# Editing an antibody Fv against an FCP1 homology domain

The starting design was an antibody Fv whose heavy and light chains sat on either side of a short helix and the loop following it. Its target was an FCP1 homology domain-containing protein from Candidatus Levybacteria. Nothing here was measured: the structures were predicted, and every binding outcome was inferred from them.

Target sequence: MKLSSKKPIVLFDIDYTLFDTALFKQSGLSMHKIYAEVTQTLDGLNNFATLGIFSKGETQFQKTKLEKTGMAKFFKEENVHIFDNKDANLIKIIDKYKGLKIFIIDDKLEILYSAKMYMDQLFTIWVKRGWYAENQKAIPDFIPDAEVENLSDVVRIVKSNV

Starting design: VH: EVKLEESGGGLVQPGGSMKLSCVASGIDFKYSISSWVRQSPEKGLEWVAEIESDYYGSATHYAASVKGRFTISRDDSKSSVYLQMNNLRPEDTGIYYCTTVSMDGPNMEYWGQGTSLTVSS VL: DIVLTQSPASLAVSLGQRATISCRASESVSDYDGVLLNWFQQRPGQPPKLLIYAVSNLVSGVPARFSGSGSGTDFSLNIHPMEEDDTAMYFCQQTRSHPRTFGGGTKLEIK

Predicted structure:
Amino acid sequence: MKLSSKKPIVLFDIDYTLFDTALFKQSGLSMHKIYAEVTQTLDGLNNFATLGIFSKGETQFQKTKLEKTGMAKFFKEENVHIFDNKDANLIKIIDKYKGLKIFIIDDKLEILYSAKMYMDQLFTIWVKRGWYAENQKAIPDFIPDAEVENLSDVVRIVKSNV
Amino acid sequence: EVKLEESGGGLVQPGGSMKLSCVASGIDFKYSISSWVRQSPEKGLEWVAEIESDYYGSATHYAASVKGRFTISRDDSKSSVYLQMNNLRPEDTGIYYCTTVSMDGPNMEYWGQGTSLTVSS
Amino acid sequence: DIVLTQSPASLAVSLGQRATISCRASESVSDYDGVLLNWFQQRPGQPPKLLIYAVSNLVSGVPARFSGSGSGTDFSLNIHPMEEDDTAMYFCQQTRSHPRTFGGGTKLEIK
Repeated sequence: MKLSSKKPIVLFDIDYTLFDTALFKQSGLSMHKIYAEVTQTLDGLNNFATLGIFSKGETQFQKTKLEKTGMAKFFKEENVHIFDNKDANLIKIIDKYKGLKIFIIDDKLEILYSAKMYMDQLFTIWVKRGWYAENQKAIPDFIPDAEVENLSDVVRIVKSNV
Repeated sequence: EVKLEESGGGLVQPGGSMKLSCVASGIDFKYSISSWVRQSPEKGLEWVAEIESDYYGSATHYAASVKGRFTISRDDSKSSVYLQMNNLRPEDTGIYYCTTVSMDGPNMEYWGQGTSLTVSS
Repeated sequence: DIVLTQSPASLAVSLGQRATISCRASESVSDYDGVLLNWFQQRPGQPPKLLIYAVSNLVSGVPARFSGSGSGTDFSLNIHPMEEDDTAMYFCQQTRSHPRTFGGGTKLEIK
């Protein structure tokens, strides 16, 4: 594996990962906020990693979350991937970054599992925050490469596993 | 034009059952959150139940006074929300409003006209 | 449950004057990133209508004579100048915690 001369790619989910979806719902879809640690995390990664989005939803609905929160400035358009069917597009997005060290950060175990099964050297980070983290079924014999309660440790984890 | 229309209310005896329906038009349910809110002279406005679209994981929430007796559900193909009410009590009497929040249209939150439920012997 | 106490229960205000309705929460409805306190108007024979969300943000189409303020546990709805169309019941609502709760209501009418 030769990744020393190229920046890794860190692919973030939006909901429950960067975007406070619980607050969004509680406010009747009126409040667009990111979690407290998100700006510091993105700033810390931006110096040595390429930042991307891999998210489920309608394109404009999800882009509005990036725009209203000020997150859009961290992500080049070419690295923003939003699909109604995230699972059906997983392989296409992983293949786009083939040859780079890939980190994928998501609250849903099923996406992390599918990514790892397709590309074993991909690094999975499970964010144990929000409704899916609390209510989804465990996947037998799957352990994400890292588990975090929030993004505070992500800069350290990415640096340690480049 | 956004429109929410409730139906299914009426007179029922204590211990009985009733199902309320709410049909929405002019609104996209894909990202919506829907609720039932009831109103009576004695208790005013009281939130009853809430259901989120599949996008958020289809979570449901209930007021303690109705938990175990009421079931909220949705059918996005019919743009509809339902409230199954069992073991009804006189204190469940009131006007039941269907509400929906969505980012579609000029208002963030829409309310129906309400349907009346009376629980009395 | 978070209890919302509105005062007064009834208020009569002359045309053109200021109407002030108070809502006090039994515990904070503030989040670090926002305050989850709303105001509703209900005219006779009509369903409630959202006027103000997150303390002070007017819903599109709501006249500028409506305003909201407050923090922590103490909130106010102000109407200035009072107009005939403003005769209604007014309710505060918190959405910080489940169950979502409403205040008991304030009847506002022309003096």

Numbering runs sequentially along each chain, without an antibody numbering scheme. Binder residues are marked heavy or light, and unmarked residues belong to the target.

The light chain covered Leu23, Gln26 and Ser27 on the helix and Ser30, Met31 and Lys33 on the loop. Heavy Met103 packed against Phe24, Leu29 and Phe61, while heavy Glu52 formed a salt bridge with Lys25. Each candidate was made from, and compared with, the best design so far, called the template.

## Candidate 1: heavy K30R and light G34V

Heavy Lys30, in CDR-H1, formed a salt bridge with Asp84, and light Gly34, in CDR-L1, only grazed Met31. The edits tightened the predicted grip, and this candidate became the template.

The arginine lost the bridge, but the valine packed against Leu23, Met31 and Lys33. Covering that largely nonpolar patch was the likelier source of the gain, though neither edit was tried alone.

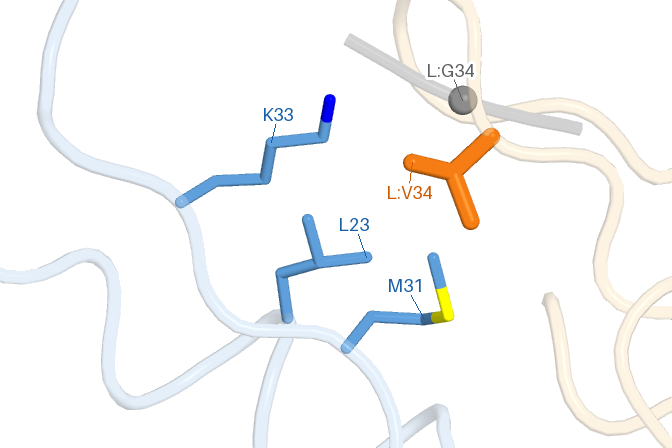
Light G34V beside Leu23, Met31 and Lys33, with the old side chain gray, the new one orange and target residues blue. Here and below, any dashes link polar atoms that lie close in one sampled model; the description keeps to bonds found in a majority of the models.

## Candidate 2: light D33E and light R96V

In the template, light Asp33 paired with Lys33, and light Arg96, in CDR-L3, brushed Gln26. The variant was predicted to bind about equally well, so the template stayed.

The glutamate found no steady partner, while the valine hydrogen-bonded to Gln26 through its backbone. Neither original side chain appeared essential.

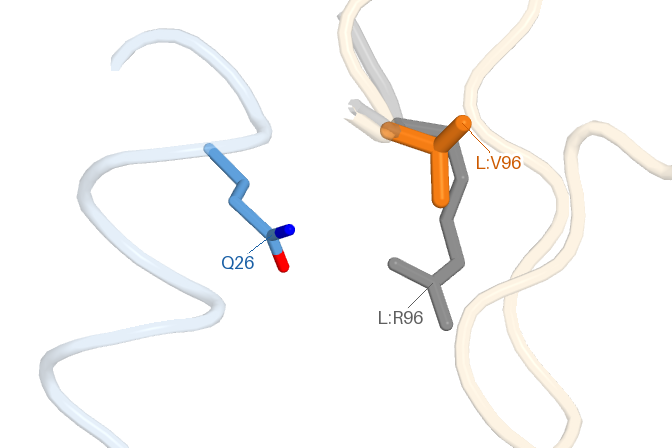
Light R96V beside Gln26.

## Candidate 3: heavy V101K and light D31F

Heavy Val101, in CDR-H3, rested on Gly28 and Leu29, and light Asp31, in CDR-L1, hardly reached Leu23. Against the template, the computed result was worse.

The lysine kept the valine's contacts, and the phenylalanine packed on Ala22 and Leu23. A charge beside Leu29 or a bulky ring against the helix may have been costly.

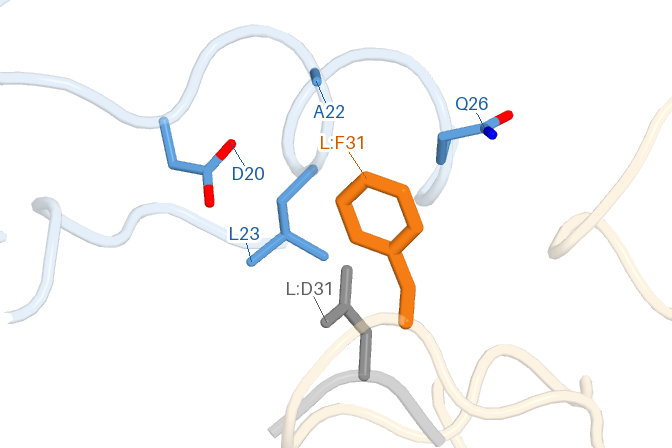
Light D31F among Asp20, Ala22, Leu23 and Gln26.

## Candidate 4: heavy Y31S and light R100Y

Heavy Tyr31, in CDR-H1, packed on Glu58 and Phe61 and hydrogen-bonded to the Glu58 backbone. Light Arg100, in CDR-L3, skimmed Lys25 and Gln26. For predicted binding, the pair was detrimental.

The serine retained only Phe61, the new tyrosine scarcely met Gln26, and heavy Tyr55 changed partners. Removing the aromatic cover from Glu58 plausibly contributed.

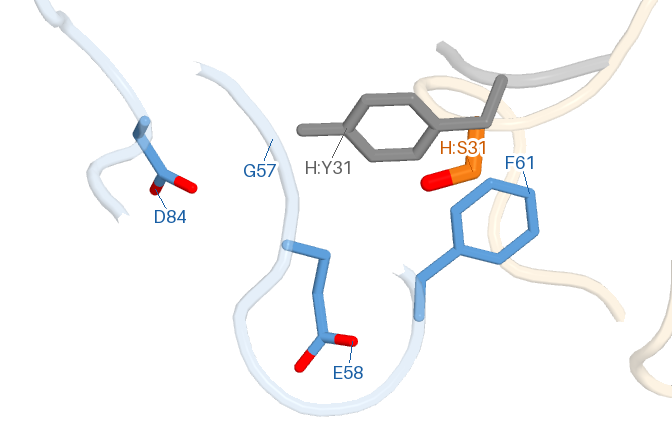
Heavy Y31S near Gly57, Glu58, Phe61 and Asp84.

## Candidate 5: light D31L and light Y32S

Light Asp31 had little contact with Leu23, and its neighbor, light Tyr32, had no steady contact at all. The edits strengthened the modelled hold and were carried forward in a new template.

The leucine packed on Leu23 and Gln26, while the serine touched Leu23 and hydrogen-bonded to Asp20. Both seemed suitable: a nonpolar side chain now met the helix, and a small hydroxyl group met the carboxylate.

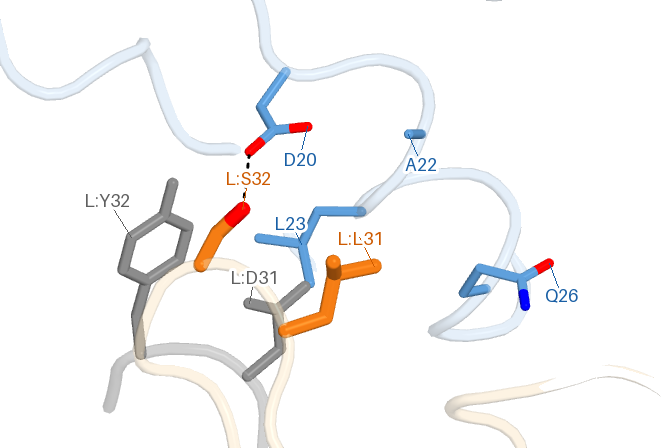
Light D31L and Y32S beside Asp20, Ala22, Leu23 and Gln26.

## Candidate 6: light V34W and light A54S

Light Val34 lay against Leu23, Met31 and Lys33, and light Ala54, in CDR-L2, just reached Met31. This variant was predicted to be a far weaker binder than the template.

The tryptophan kept the same partners and the serine packed on Met31, but light Tyr53 lost its Met31 contact. Crowding around the methionine was a possible cause.

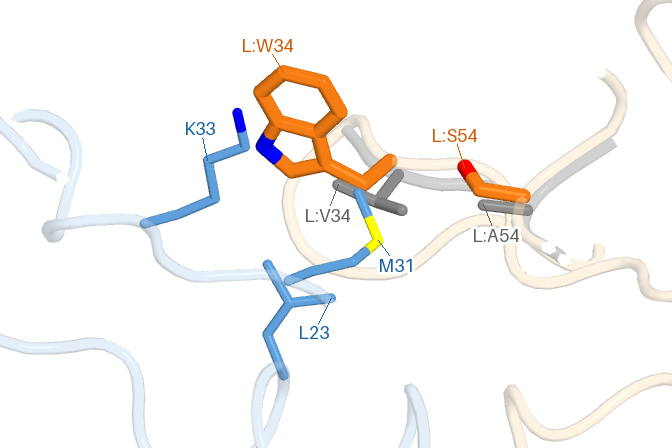
Light V34W and A54S around Leu23, Met31 and Lys33.

## Candidate 7: light V34I and light S97D

Light Val34 covered the same patch, and light Ser97, in CDR-L3, grazed Gln26. The computed result was about equivalent, and the template was kept.

The isoleucine preserved the packing and the aspartate remained peripheral. The patch apparently tolerated one extra carbon on a branched side chain.

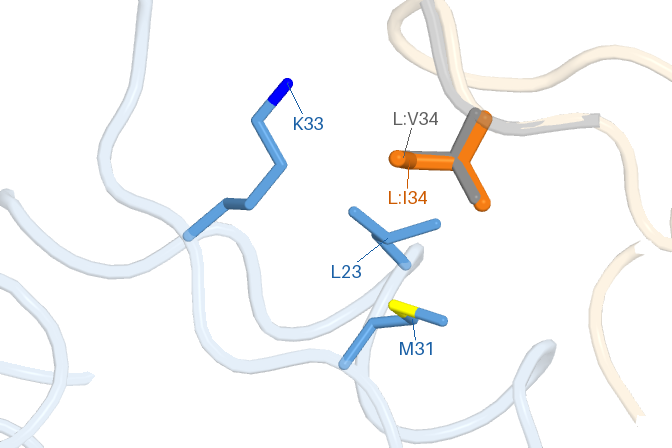
Light V34I against Leu23, Met31 and Lys33.

## Candidate 8: heavy Y55D and light Y53H

Heavy Tyr55, in CDR-H2, hydrogen-bonded to Asp15, Gln62, Lys65 and, through its backbone, Tyr132, and packed on Asp15 and Phe61. Light Tyr53, a framework residue, packed on Ser30 and Met31. The edits were roughly neutral for predicted binding and were not kept.

The aspartate had no steady contact and the histidine only faint ones. Heavy Tyr56 gained packing on Leu29 and Phe61, which perhaps compensated. A well-connected residue could evidently be replaceable.

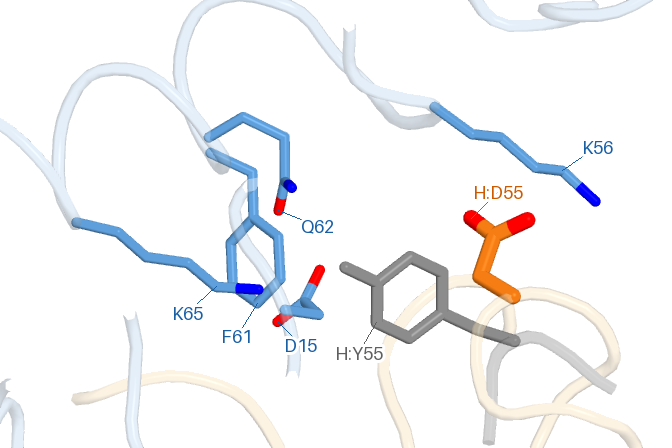
Heavy Y55D near Asp15, Lys56, Phe61, Gln62 and Lys65.

## Candidate 9: light S32A and light Y53G

Light Ser32 bonded to Asp20 and touched Leu23, while light Tyr53 covered Ser30 and Met31. The edits loosened the predicted grip.

Alanine could not make the side-chain hydrogen bond, and glycine lost contact with the target. Either loss could have mattered, since histidine at light 53 had at least preserved a ring.

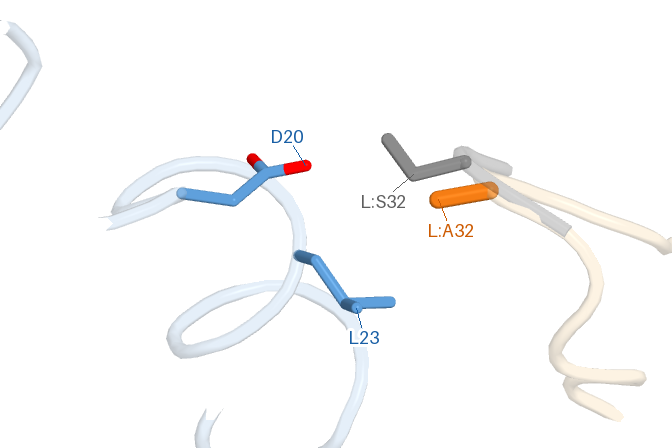
Light S32A beside Asp20 and Leu23.

## Candidate 10: heavy R30F and light L31A

Heavy Arg30 brushed Glu58, and light Leu31 packed on Leu23 and Gln26. The variant was a weaker binder than the template in the prediction.

The phenylalanine found no steady partner, the alanine hardly reached the helix, and light Thr95 and light Arg100 lost hydrogen bonds to Gln26. The leucine had probably helped seat the light chain there.

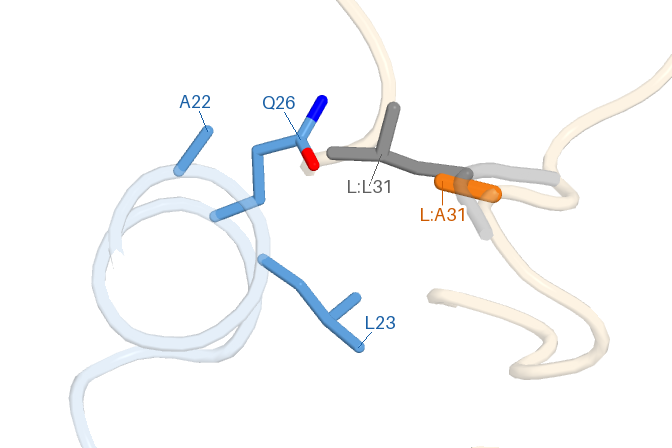
Light L31A near Ala22, Leu23 and Gln26.

## Candidate 11: heavy Y56F and heavy G57D

In CDR-H2, heavy Tyr56 packed on Thr21 and Lys25, and heavy Gly57 skimmed Trp131 and Tyr132. The computed result was better, and this candidate became the template.

The phenylalanine packed on Phe24, Lys25 and Leu29, a mostly nonpolar site that plausibly favored a ring without a hydroxyl. The aspartate formed a salt bridge with Lys25, hydrogen-bonded to Tyr16, and packed on Tyr16 and Trp131. Heavy Asp54 also gained a bridge to Lys56, although heavy Tyr55 left Asp15. Both edits may have contributed.

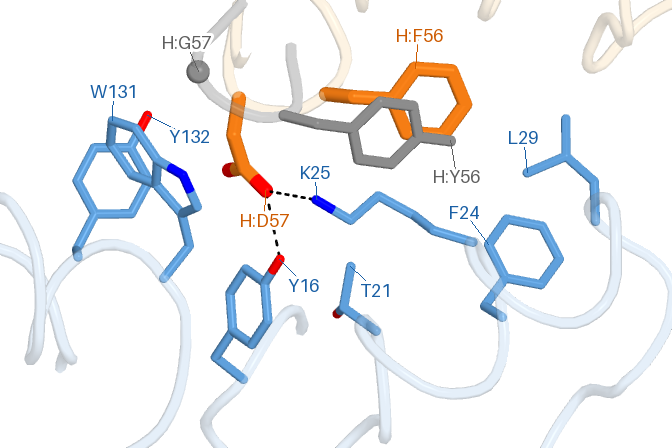
Heavy Y56F and G57D among Tyr16, Phe24, Lys25, Leu29 and Trp131.

## Candidate 12: heavy V101Y and light L36H

Heavy Val101 sat on Gly28 and Leu29, and light Leu36, in CDR-L1, on Leu23, Gln26 and Ser27. The pair was detrimental to modelled binding.

The tyrosine kept the valine's partners, but the histidine held only Gln26, and light Leu31 lost its packing. A polar ring probably fitted the helix less well, though the larger residue at heavy 101 may have shared the blame.

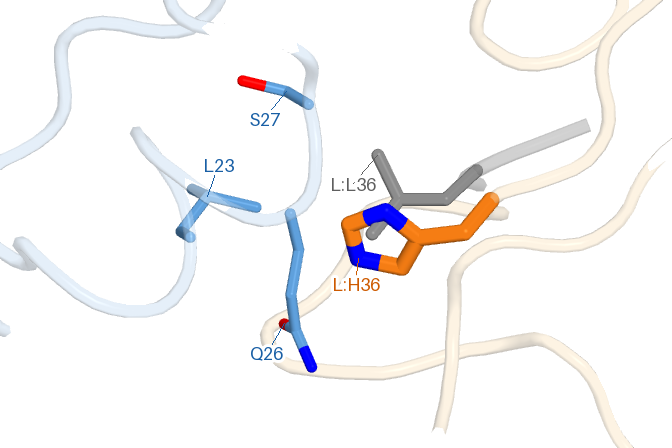
Light L36H beside Leu23, Gln26 and Ser27.

## Candidate 13: heavy D104V and light L31I

Heavy Asp104, in CDR-H3, grazed Phe61, and light Leu31 rested on Leu23 and Gln26. The edits left the predicted grip about as it was, and the template stayed.

The isoleucine kept both contacts and the valine packed on Phe61. Lost bonds from heavy Asp54 to Lys56 and from light Ser32 to Asp20 may have offset any gain.

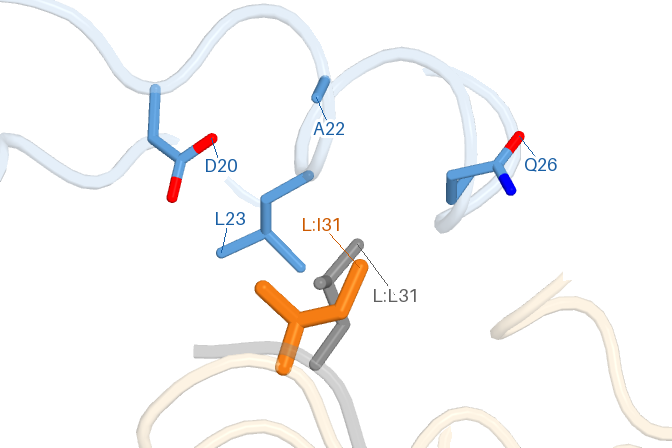
Light L31I among Asp20, Ala22, Leu23 and Gln26.

## Candidate 14: light N57Y and light R96S

Light Asn57, in CDR-L2, just reached Met31, and light Arg96 bonded to Gln26 through its backbone. The variant was predicted to be about as effective as the template and was not adopted.

The tyrosine packed on Met31, while the serine only brushed Gln26. These changes were presumably minor or cancelled out.

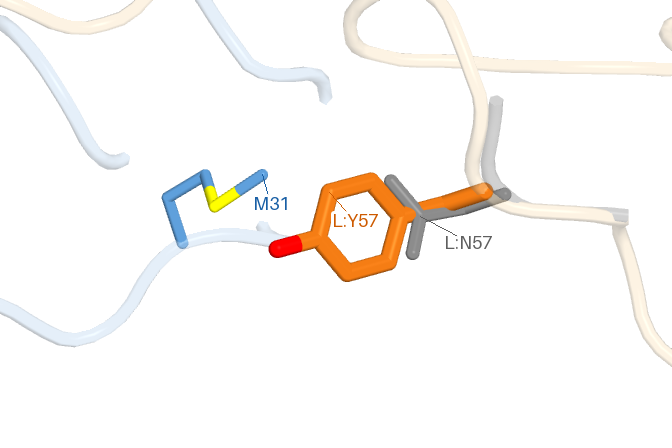
Light N57Y beside Met31.

## Candidate 15: light D33G and light H98F

Light Asp33 no longer had a steady partner, and light His98, in CDR-L3, skimmed Gln26. The computed result was about equivalent, leaving the template unchanged.

The glycine grazed Lys33, the phenylalanine packed on Gln26, and light Ser32 gained a backbone bond to Lys33. Heavy Asp54 lost Lys56, so gains and losses may have balanced.

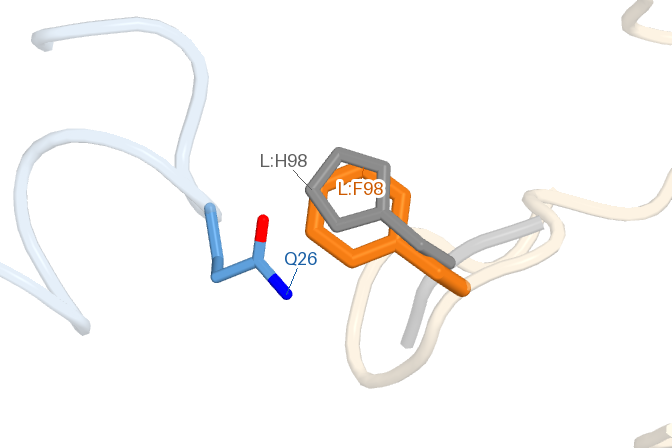
Light H98F beside Gln26.

## Candidate 16: heavy F56Y and light A54Y

Heavy Phe56 packed on Phe24, Lys25 and Leu29, and light Ala54 lay at the edge of Met31. The pair was severely detrimental to predicted binding.

The restored heavy tyrosine kept only Lys25, suggesting that its hydroxyl suited the nonpolar site poorly. The light tyrosine packed on Ser27 and Met31 and hydrogen-bonded to Ser30 and the Ser27 backbone. Despite those contacts, light 54 may have had little room: both enlargements there accompanied large losses, though neither was isolated.

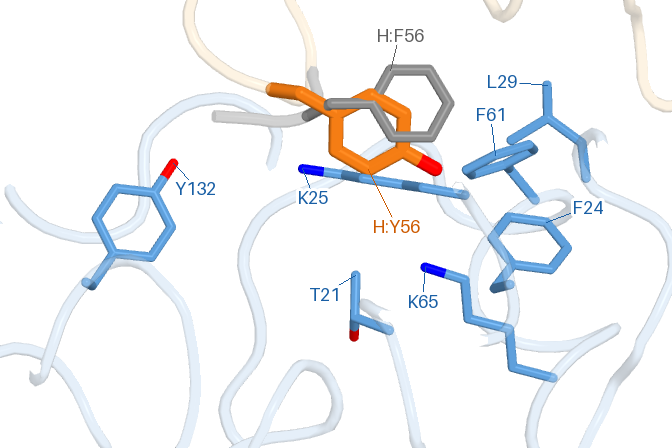
Heavy F56Y among Thr21, Phe24, Lys25, Leu29 and Phe61.

## Candidate 17: heavy D57G and light L31Y

Heavy Asp57 engaged Tyr16, Lys25 and Trp131, while light Leu31 packed on Leu23 and Gln26. The edits weakened the modelled hold.

The glycine offered only a backbone bond to Tyr132. The tyrosine kept the leucine's contacts and bonded to Asp20, but light Ser32 lost its own bond there. The missing salt bridge was a plausible cause, as was the ring, since phenylalanine at light 31 had also accompanied a decline.

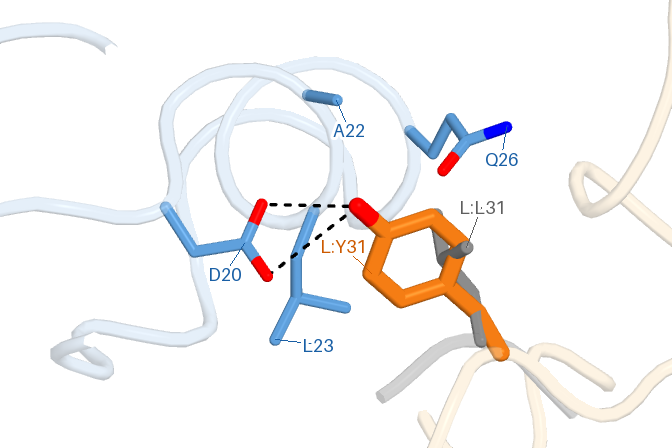
Light L31Y among Asp20, Ala22, Leu23 and Gln26.

## The final design and what the target favored

Candidate 11 was the best overall and was predicted to bind far better than the start, with a confidently modelled interface. It carried heavy K30R, Y56F and G57D and light D31L, Y32S and G34V.

Final design: VH: EVKLEESGGGLVQPGGSMKLSCVASGIDFRYSISSWVRQSPEKGLEWVAEIESDYFDSATHYAASVKGRFTISRDDSKSSVYLQMNNLRPEDTGIYYCTTVSMDGPNMEYWGQGTSLTVSS VL: DIVLTQSPASLAVSLGQRATISCRASESVSLSDVVLLNWFQQRPGQPPKLLIYAVSNLVSGVPARFSGSGSGTDFSLNIHPMEEDDTAMYFCQQTRSHPRTFGGGTKLEIK

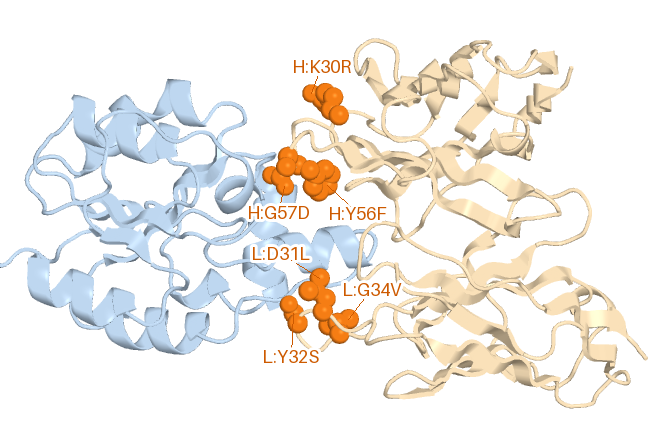
The whole final complex, with the target pale blue, the binder pale orange and side chains that differ from the start as orange spheres.

Because edits came in pairs, preferences at single positions remained inferences. On the light chain, the predictions favored branched nonpolar residues around Leu23: leucine or isoleucine at light 31, valine or isoleucine at light 34, and leucine at light 36. They also favored serine at light 32 facing Asp20, a ring at light 53 and alanine at light 54. Light Thr95, Arg96 and Arg100 held Gln26 with hydrogen bonds, although the side chain at light 96 was replaceable.

On the heavy chain, the predictions favored Phe56 and Met103 against Phe24 and Leu29, a compact Val101 over Gly28, and Tyr31 over Glu58 and Phe61. The target's Lys25 was best served by acidic partners, heavy Glu52 and heavy Asp57.

The predictions argued against aromatic rings at light 31 and 34, anything larger than alanine at light 54, histidine at light 36, and long or bulky residues at heavy 101. They likewise disfavored trimming light 31, light 53 or heavy 57 to alanine or glycine. Extra contacts alone did not reliably improve predicted binding, and side chains matched in size and polarity to their patch generally fared best.